A lysine just past the end of an exposed strand marked the binding site on the ribosomal processing cysteine protease Prp from Bacillota. Beside the strand lay a helix bearing both nonpolar and charged side chains. The binder was an antibody Fv, with its heavy chain (HC) and light chain (LC) each numbered sequentially.

Target: MIKVSVSYRGSSILHLSITGHAMSAKRGQDLVCASVSSIATGALNALDRMVSKACDLTLVKGEDALIEIKVLENGNHDVQIILQTVLAQLETIENQYSKYIHIAKQEV

Starting design: VH: EVQLVQSGAEVKKPGSSVKVSCKASGYPFRFFYIHWVRQAPGQGLEWIGEIDRIYGETNYNQKFKDRATLTVDKSTSTAYMELSSLRSEDTAVYYCARMPSVRKFKENDYIWGQGTLVTVSS VL: DIQMTQSPSSVSASVGDRVTITCKASQGISNDLAWYQQKPGKSPKLLIYAANIRESGVPSRFSDSGSGTDFTLTISSLQPEDFATYFCQQHNNNPLTFGGGTKVEIK

The two are predicted to dock like this:
Amino acid sequence: MIKVSVSYRGSSILHLSITGHAMSAKRGQDLVCASVSSIATGALNALDRMVSKACDLTLVKGEDALIEIKVLENGNHDVQIILQTVLAQLETIENQYSKYIHIAKQEV
Amino acid sequence: EVQLVQSGAEVKKPGSSVKVSCKASGYPFRFFYIHWVRQAPGQGLEWIGEIDRIYGETNYNQKFKDRATLTVDKSTSTAYMELSSLRSEDTAVYYCARMPSVRKFKENDYIWGQGTLVTVSS
Amino acid sequence: DIQMTQSPSSVSASVGDRVTITCKASQGISNDLAWYQQKPGKSPKLLIYAANIRESGVPSRFSDSGSGTDFTLTISSLQPEDFATYFCQQHNNNPLTFGGGTKVEIK
Repeated sequence: MIKVSVSYRGSSILHLSITGHAMSAKRGQDLVCASVSSIATGALNALDRMVSKACDLTLVKGEDALIEIKVLENGNHDVQIILQTVLAQLETIENQYSKYIHIAKQEV
Repeated sequence: EVQLVQSGAEVKKPGSSVKVSCKASGYPFRFFYIHWVRQAPGQGLEWIGEIDRIYGETNYNQKFKDRATLTVDKSTSTAYMELSSLRSEDTAVYYCARMPSVRKFKENDYIWGQGTLVTVSS
Repeated sequence: DIQMTQSPSSVSASVGDRVTITCKASQGISNDLAWYQQKPGKSPKLLIYAANIRESGVPSRFSDSGSGTDFTLTISSLQPEDFATYFCQQHNNNPLTFGGGTKVEIK
């Protein structure tokens, strides 16, 4: 199962992470894994290119795969637009494939 | 397995130019920067610059800015480094690499090309 | 430019020895330091970056300590495959700069 963790303060996302053993190839999970990987790597590239240094970005491939976005520059509008777009895309996947992806949200 | 495969060794005369290629193999061209670094015989490493493989944006070490040109051909997944007005002190192994940079982007996919020896002699 | 001063320039050691290599930056670089291993005729191989993150497949005997300007690479128990030249690299500011290297030789 792919696990998405989102930390908020008010309406602002402060932290987003994606983990899970579903990065291994299984039936049905191949489609979800490819979709999530594309969204996540696109988000990392967009943040790195468009709002350089506004976030700490981490991509770890392999068995203990991790994608992590930590917001450093609170109140950056462009960061929030990118992250809210990414979250909406992940929620779209979860709505159809809830057996393979779960999004946990917490206020901090 | 991802590899960066560079073009072969070159022997050049002073005043000429060299163009070294660096092709990604094993999987699709990624959206990350490619760096170029050189190492003179028995010497340390010297950063030449970086290029964004998607948009072609470059950052150069000021030492090389007037002589080095970094380019990308996205259709072939190939990056190029051209160094002009060659001098004997440009004799070095030239590497393309994915390496830690000033960007706040941490990853475990750092890899170096095999190196290209460029010899500048009269 | 941030100058990286690396010492010693060489060290003679035996298998099983603890080896330490130091790297000093001319100004503060936070934790933005990487360590490389290079064997003769080969390209550098990244060992550690961000001063504390080991690259995938790098043995746990390699560790870094330090922050700011002073950093140390430690090989806790030297193995036969560890005889190589080691370089530090700062990634705090452009241009990216490297230490002069430390050759670890068999005694």

All structures, and every verdict of stronger, weaker or unchanged binding, came from computation rather than measurement. In the starting model, CDR-H3 paired backbone to backbone with target strand residues L57 and L59, while CDR-H2 met target R49 on the helix. Each mutant was built on the best design so far, the incumbent, which was replaced only when outranked.

## Mutant 1: HC F105V

With HC F105V, binding was predicted to be poorer. The CDR-H3 phenylalanine had rested between helix and strand, against target L44, D48, L57 and L59. The mutant could not be placed reliably, but valine was probably too short to span that surface.

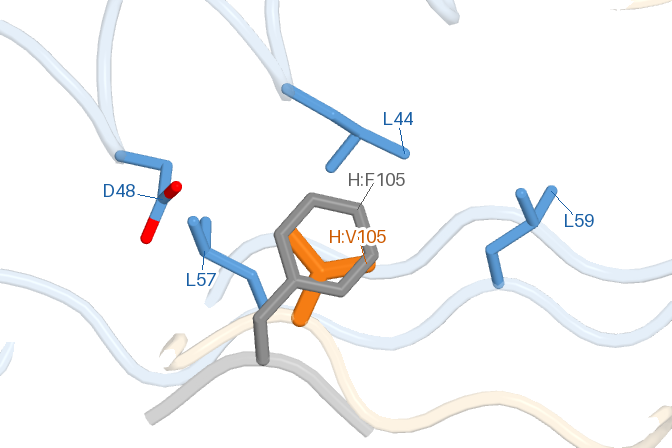
HC F105V is shown with the old side chain in gray, the new one in orange, and target L44, D48, L57 and L59 in blue. In every panel, a dashed line is a polar contact in that particular model; a bond that most other predictions lack is treated as absent in the text.

## Mutant 2: HC R30I

The complex bearing HC R30I was modelled as about as tight as the incumbent's, and the mutation was not kept. The CDR-H1 arginine had lain against target K61, whereas isoleucine only grazed target T41. Relief of charge repulsion may have offset the lost packing.

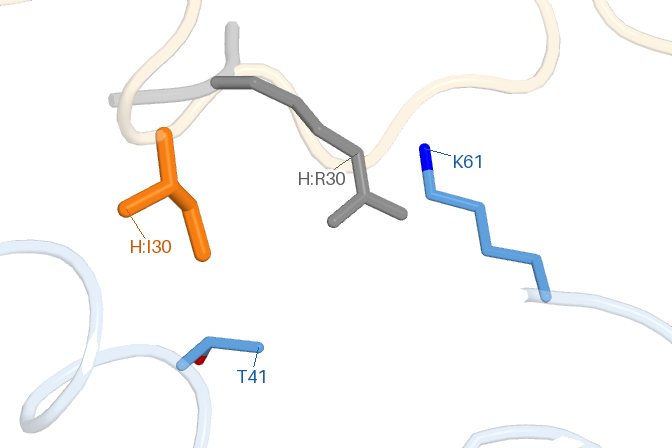
HC R30I is shown with target T41 and K61.

## Mutant 3: HC D52P

Compared with the incumbent, HC D52P showed a large loss of predicted affinity. The CDR-H2 aspartate had formed a salt bridge with target R49. No dependable pose emerged, but proline cannot supply that charge and may also have distorted the loop.

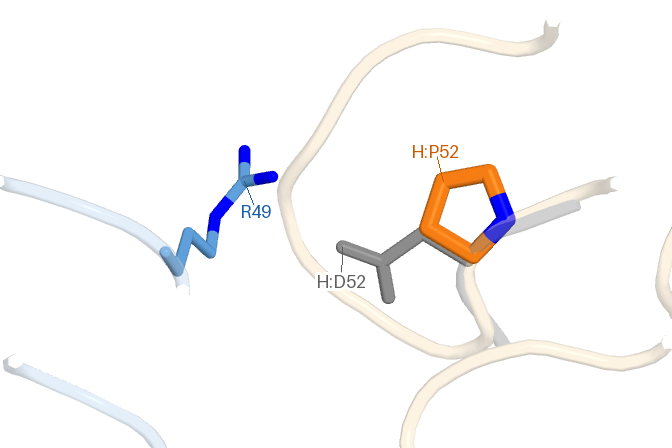
HC D52P is overlaid on the earlier design's pose beside target R49.

## Mutant 4: HC N108R

In the model, HC N108R left the antibody far worse at binding. The CDR-H3 asparagine had hydrogen-bonded to the target backbone at L59 and K61 and lain against target V60. Arginine's placement was uncertain, and its length and charge plausibly suited this spot beside a lysine poorly.

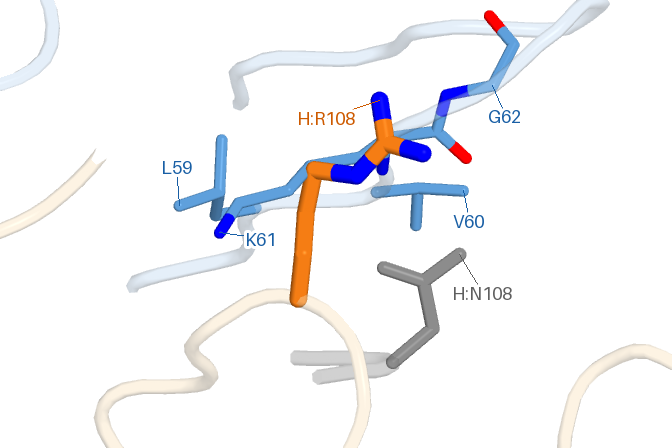
HC N108R is overlaid on the earlier design's pose with target L59, V60, K61 and G62.

## Mutant 5: HC Y27K and Y55E

The prediction placed HC Y27K with Y55E far below the incumbent. HC Y27 in CDR-H1 had brushed target K61, and HC Y55 in CDR-H2 had leaned on target R49. The new geometry was unresolved. Either a positive charge near the lysine or loss of the ring against the arginine could have been responsible.

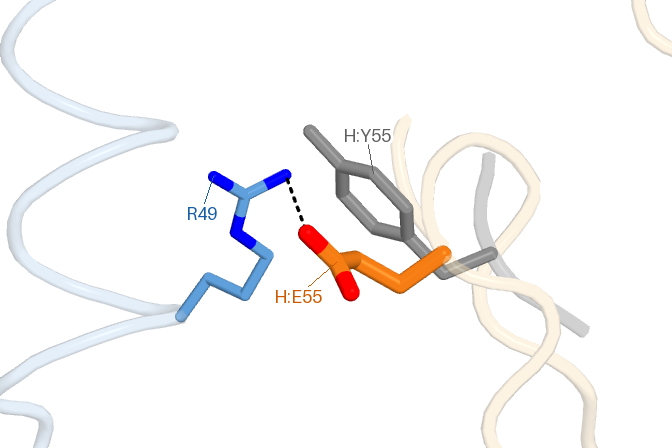
HC Y55E is shown with target R49.

## Mutant 6: HC F105R

With HC F105R, binding was expected to be far poorer. No reliable pose was obtained. Although target D48 offered an opposite charge, arginine probably made a poor substitute for an aromatic ring among target L44, L57 and L59.

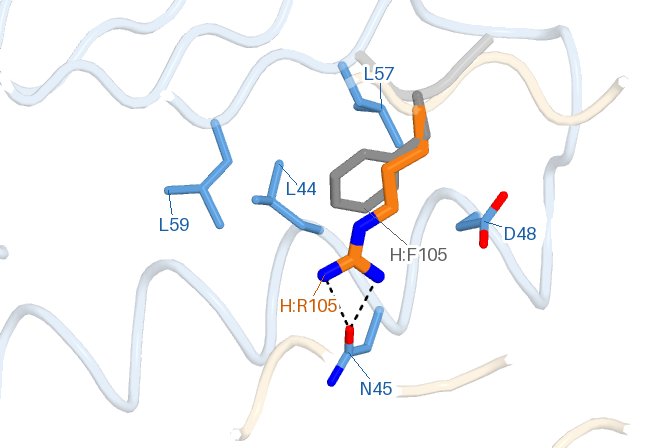
HC F105R is shown with target L44, N45, D48, L57 and L59.

## Mutant 7: HC F31A

The complex bearing HC F31A was predicted to be looser than the incumbent's. This CDR-H1 phenylalanine had made no persistent target contact, and the mutant's pose was uncertain, so contacts did not explain the loss. The ring may have supported the loop's shape.

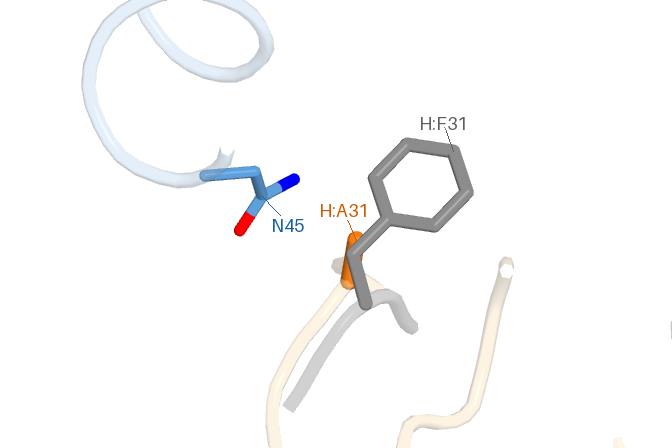
HC F31A is shown with target N45.

## Mutant 8: HC D109S

Relative to the incumbent, HC D109S showed a large drop in computed affinity. The CDR-H3 aspartate had sat against target K61 in a salt bridge. Serine could not be positioned with confidence, but its lack of charge was the likely cause.

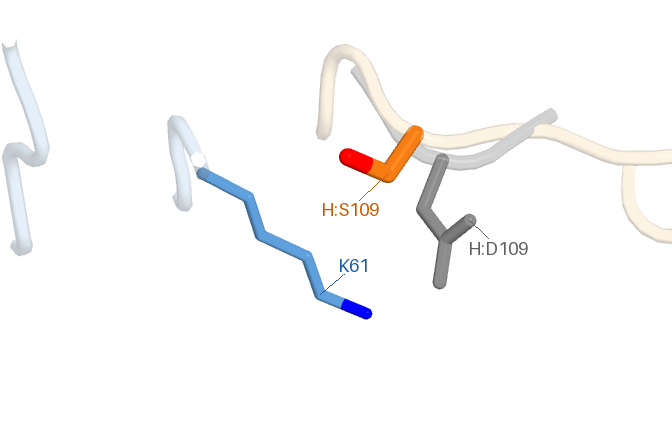
HC D109S is shown with target K61.

## Mutant 9: HC K104R

In the model, HC K104R improved binding, and this mutant became the incumbent. Both CDR-H3 residues touched target K53 and L72, formed a salt bridge with target D56 and paired with the backbone of target L57. These unchanged contacts left the gain unexplained, although arginine's broader charged group may have engaged the aspartate better.

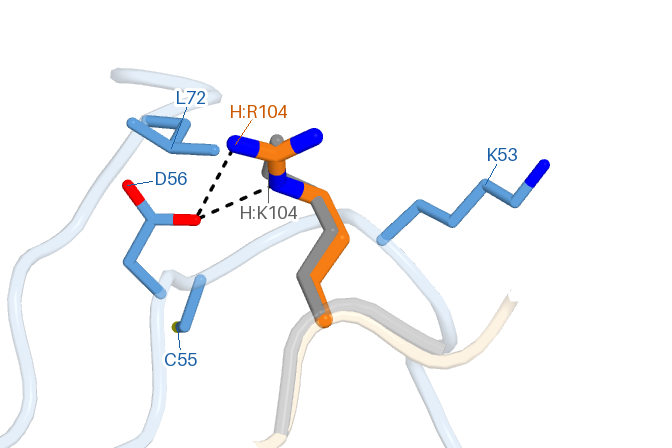
HC K104R is shown with target K53, C55, D56 and L72.

## Mutant 10: HC R30I and E107I

The prediction ranked HC R30I with E107I above the incumbent, and both mutations were carried forward. HC R30 had by now lain against target T41 and L59, whereas isoleucine held no steady contact. HC position 107 in CDR-H3 only skimmed target L59 before and after. Contacts did not account for the gain, and neither mutation was tested alone on this background.

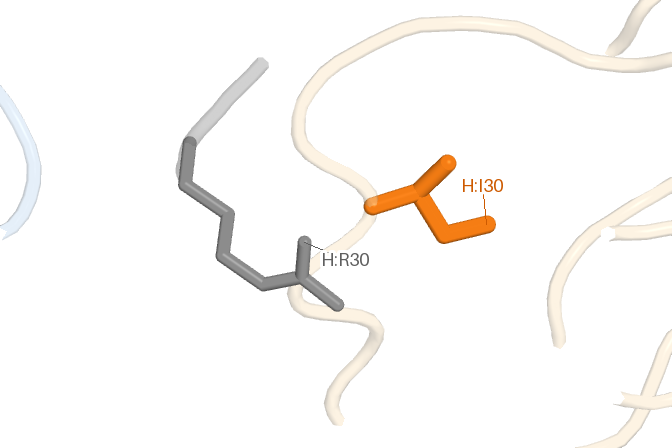
HC R30I is shown with the old binder overlaid on the new pose and no target residue near enough to draw.

## Mutant 11: HC R104K

With the reversion HC R104K, binding was predicted to be poorer. Lysine preserved the packing and the backbone bond, but the salt bridge with target D56 passed to HC K106. This supported the inference that arginine at HC 104 was the better partner for that aspartate.

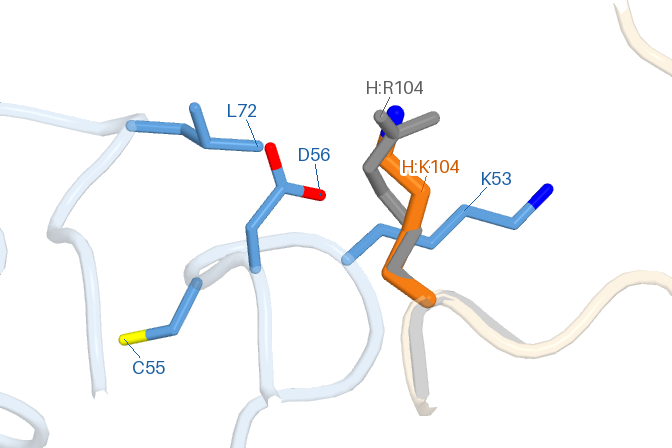
HC R104K is shown with target K53, C55, D56 and L72.

## Mutant 12: HC N108K

The complex bearing HC N108K was modelled as far looser than the incumbent's. Lysine kept the contacts with target L59 and V60 but lost the hydrogen bond to the backbone of target K61. The salt bridge from HC D109 to that lysine also disappeared, suggesting that a long, positive side chain disturbed both interactions.

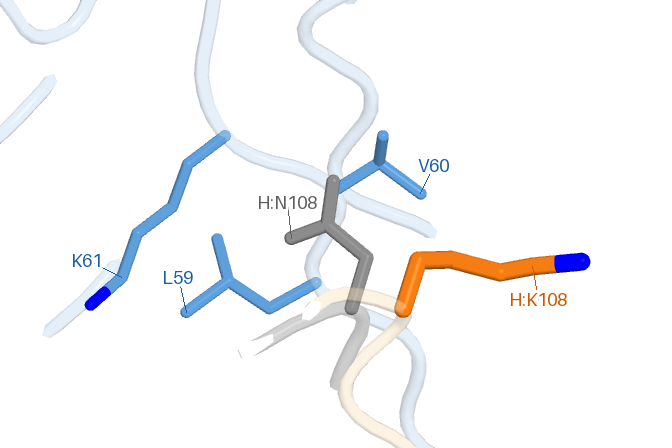
HC N108K is shown with target L59, V60 and K61.

## Mutant 13: HC R104Y and N108Y

Against the incumbent, HC R104Y with N108Y showed a large loss of predicted affinity. The original residues had gripped opposite ends of the strand, at target D56 and K61. Neither tyrosine could be placed reliably. Lost charge at one end and added bulk at the other were plausible causes that could not be separated.

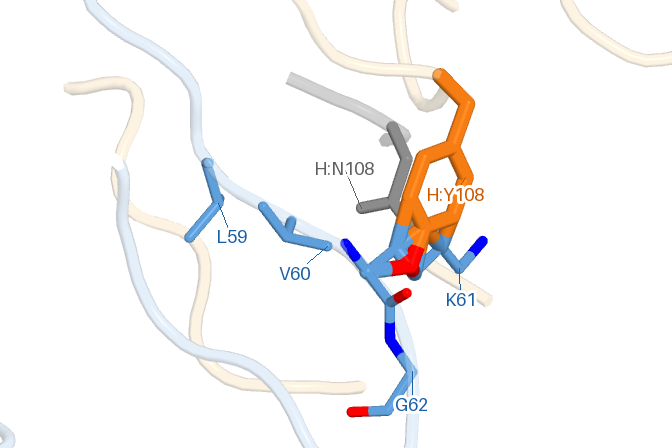
HC N108Y is shown with target L59, V60, K61 and G62.

## Mutant 14: HC P28D

In the model, HC P28D left the antibody better at binding, and it was retained. The CDR-H1 proline had made no lasting contact, whereas aspartate formed a salt bridge with target K61. HC F29 also gained a backbone hydrogen bond to target N45, and HC I30 settled against target T41 and L44. Both the new charge and a better-seated loop may have contributed.

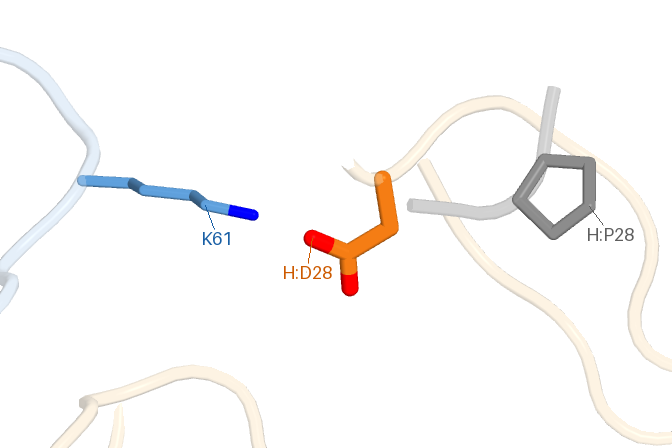
HC P28D is shown with target K61, with the old binder overlaid on the new pose.

## Mutant 15: HC I107N

The calculation put HC I107N below the incumbent. Asparagine lay more fully against target L59, and HC F105 gained contact there too, but HC R104 lost its packing against target D56. The contacts gave no clear explanation. Isoleucine may have suited the neighbouring leucine better than a polar side chain did.

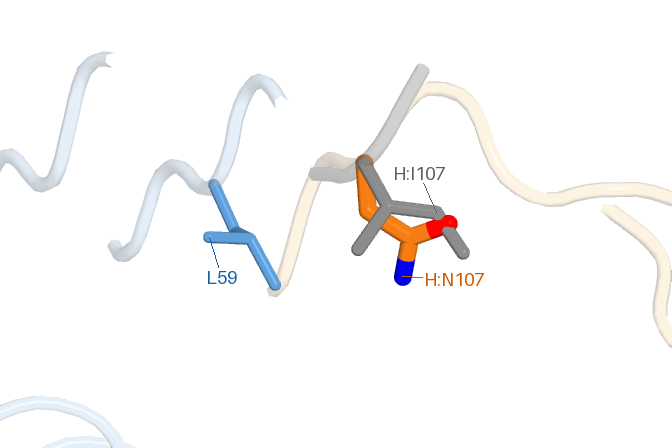
HC I107N is shown with target L59.

## Mutant 16: HC F105M and K106N

With HC F105M and K106N, binding was expected to be poorer. Methionine still met target L44, D48 and L57, and asparagine kept the backbone bonds to target L57 and L59. The contacts thus left the loss unexplained, and either the missing ring or the missing charge could have mattered.

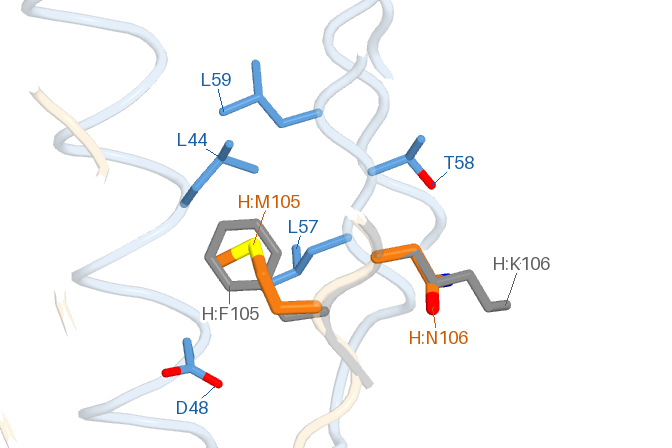
HC F105M and K106N are shown with target L44, D48, L57, T58 and L59.

## Final design and target preferences

Mutant 14 was the best design overall. It carried HC P28D, R30I, K104R and E107I with an unchanged LC, and was predicted to bind far better than the start.

Final design: VH: EVQLVQSGAEVKKPGSSVKVSCKASGYDFIFFYIHWVRQAPGQGLEWIGEIDRIYGETNYNQKFKDRATLTVDKSTSTAYMELSSLRSEDTAVYYCARMPSVRRFKINDYIWGQGTLVTVSS VL: DIQMTQSPSSVSASVGDRVTITCKASQGISNDLAWYQQKPGKSPKLLIYAANIRESGVPSRFSDSGSGTDFTLTISSLQPEDFATYFCQQHNNNPLTFGGGTKVEIK

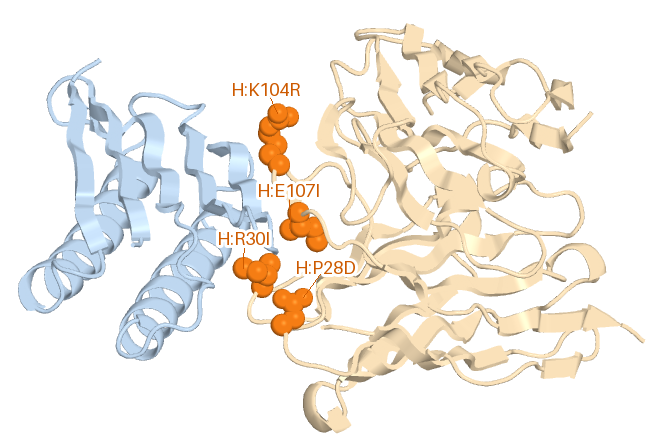
The final complex is shown with the target in pale blue, the binder in pale orange and side chains that differ from the start as orange spheres.

The predictions favored a CDR-H3 paired with the target strand, with arginine at HC 104 facing target D56 and phenylalanine at HC 105 against target L44 and L57. They preferred nonpolar isoleucine at HC 107 and a compact, hydrogen-bonding asparagine at HC 108. Around this core, they favored acidic partners for the target's basic residues: HC D28 and D109 for K61, and HC D52 for R49, accompanied by HC Y55 and E57. HC F31, which lay against target N45 in the final model, was preferred to alanine.

The predictions disfavored a small or positively charged side chain at HC 105, a long basic one at HC 108, and removal of the aspartate at HC 52 or 109.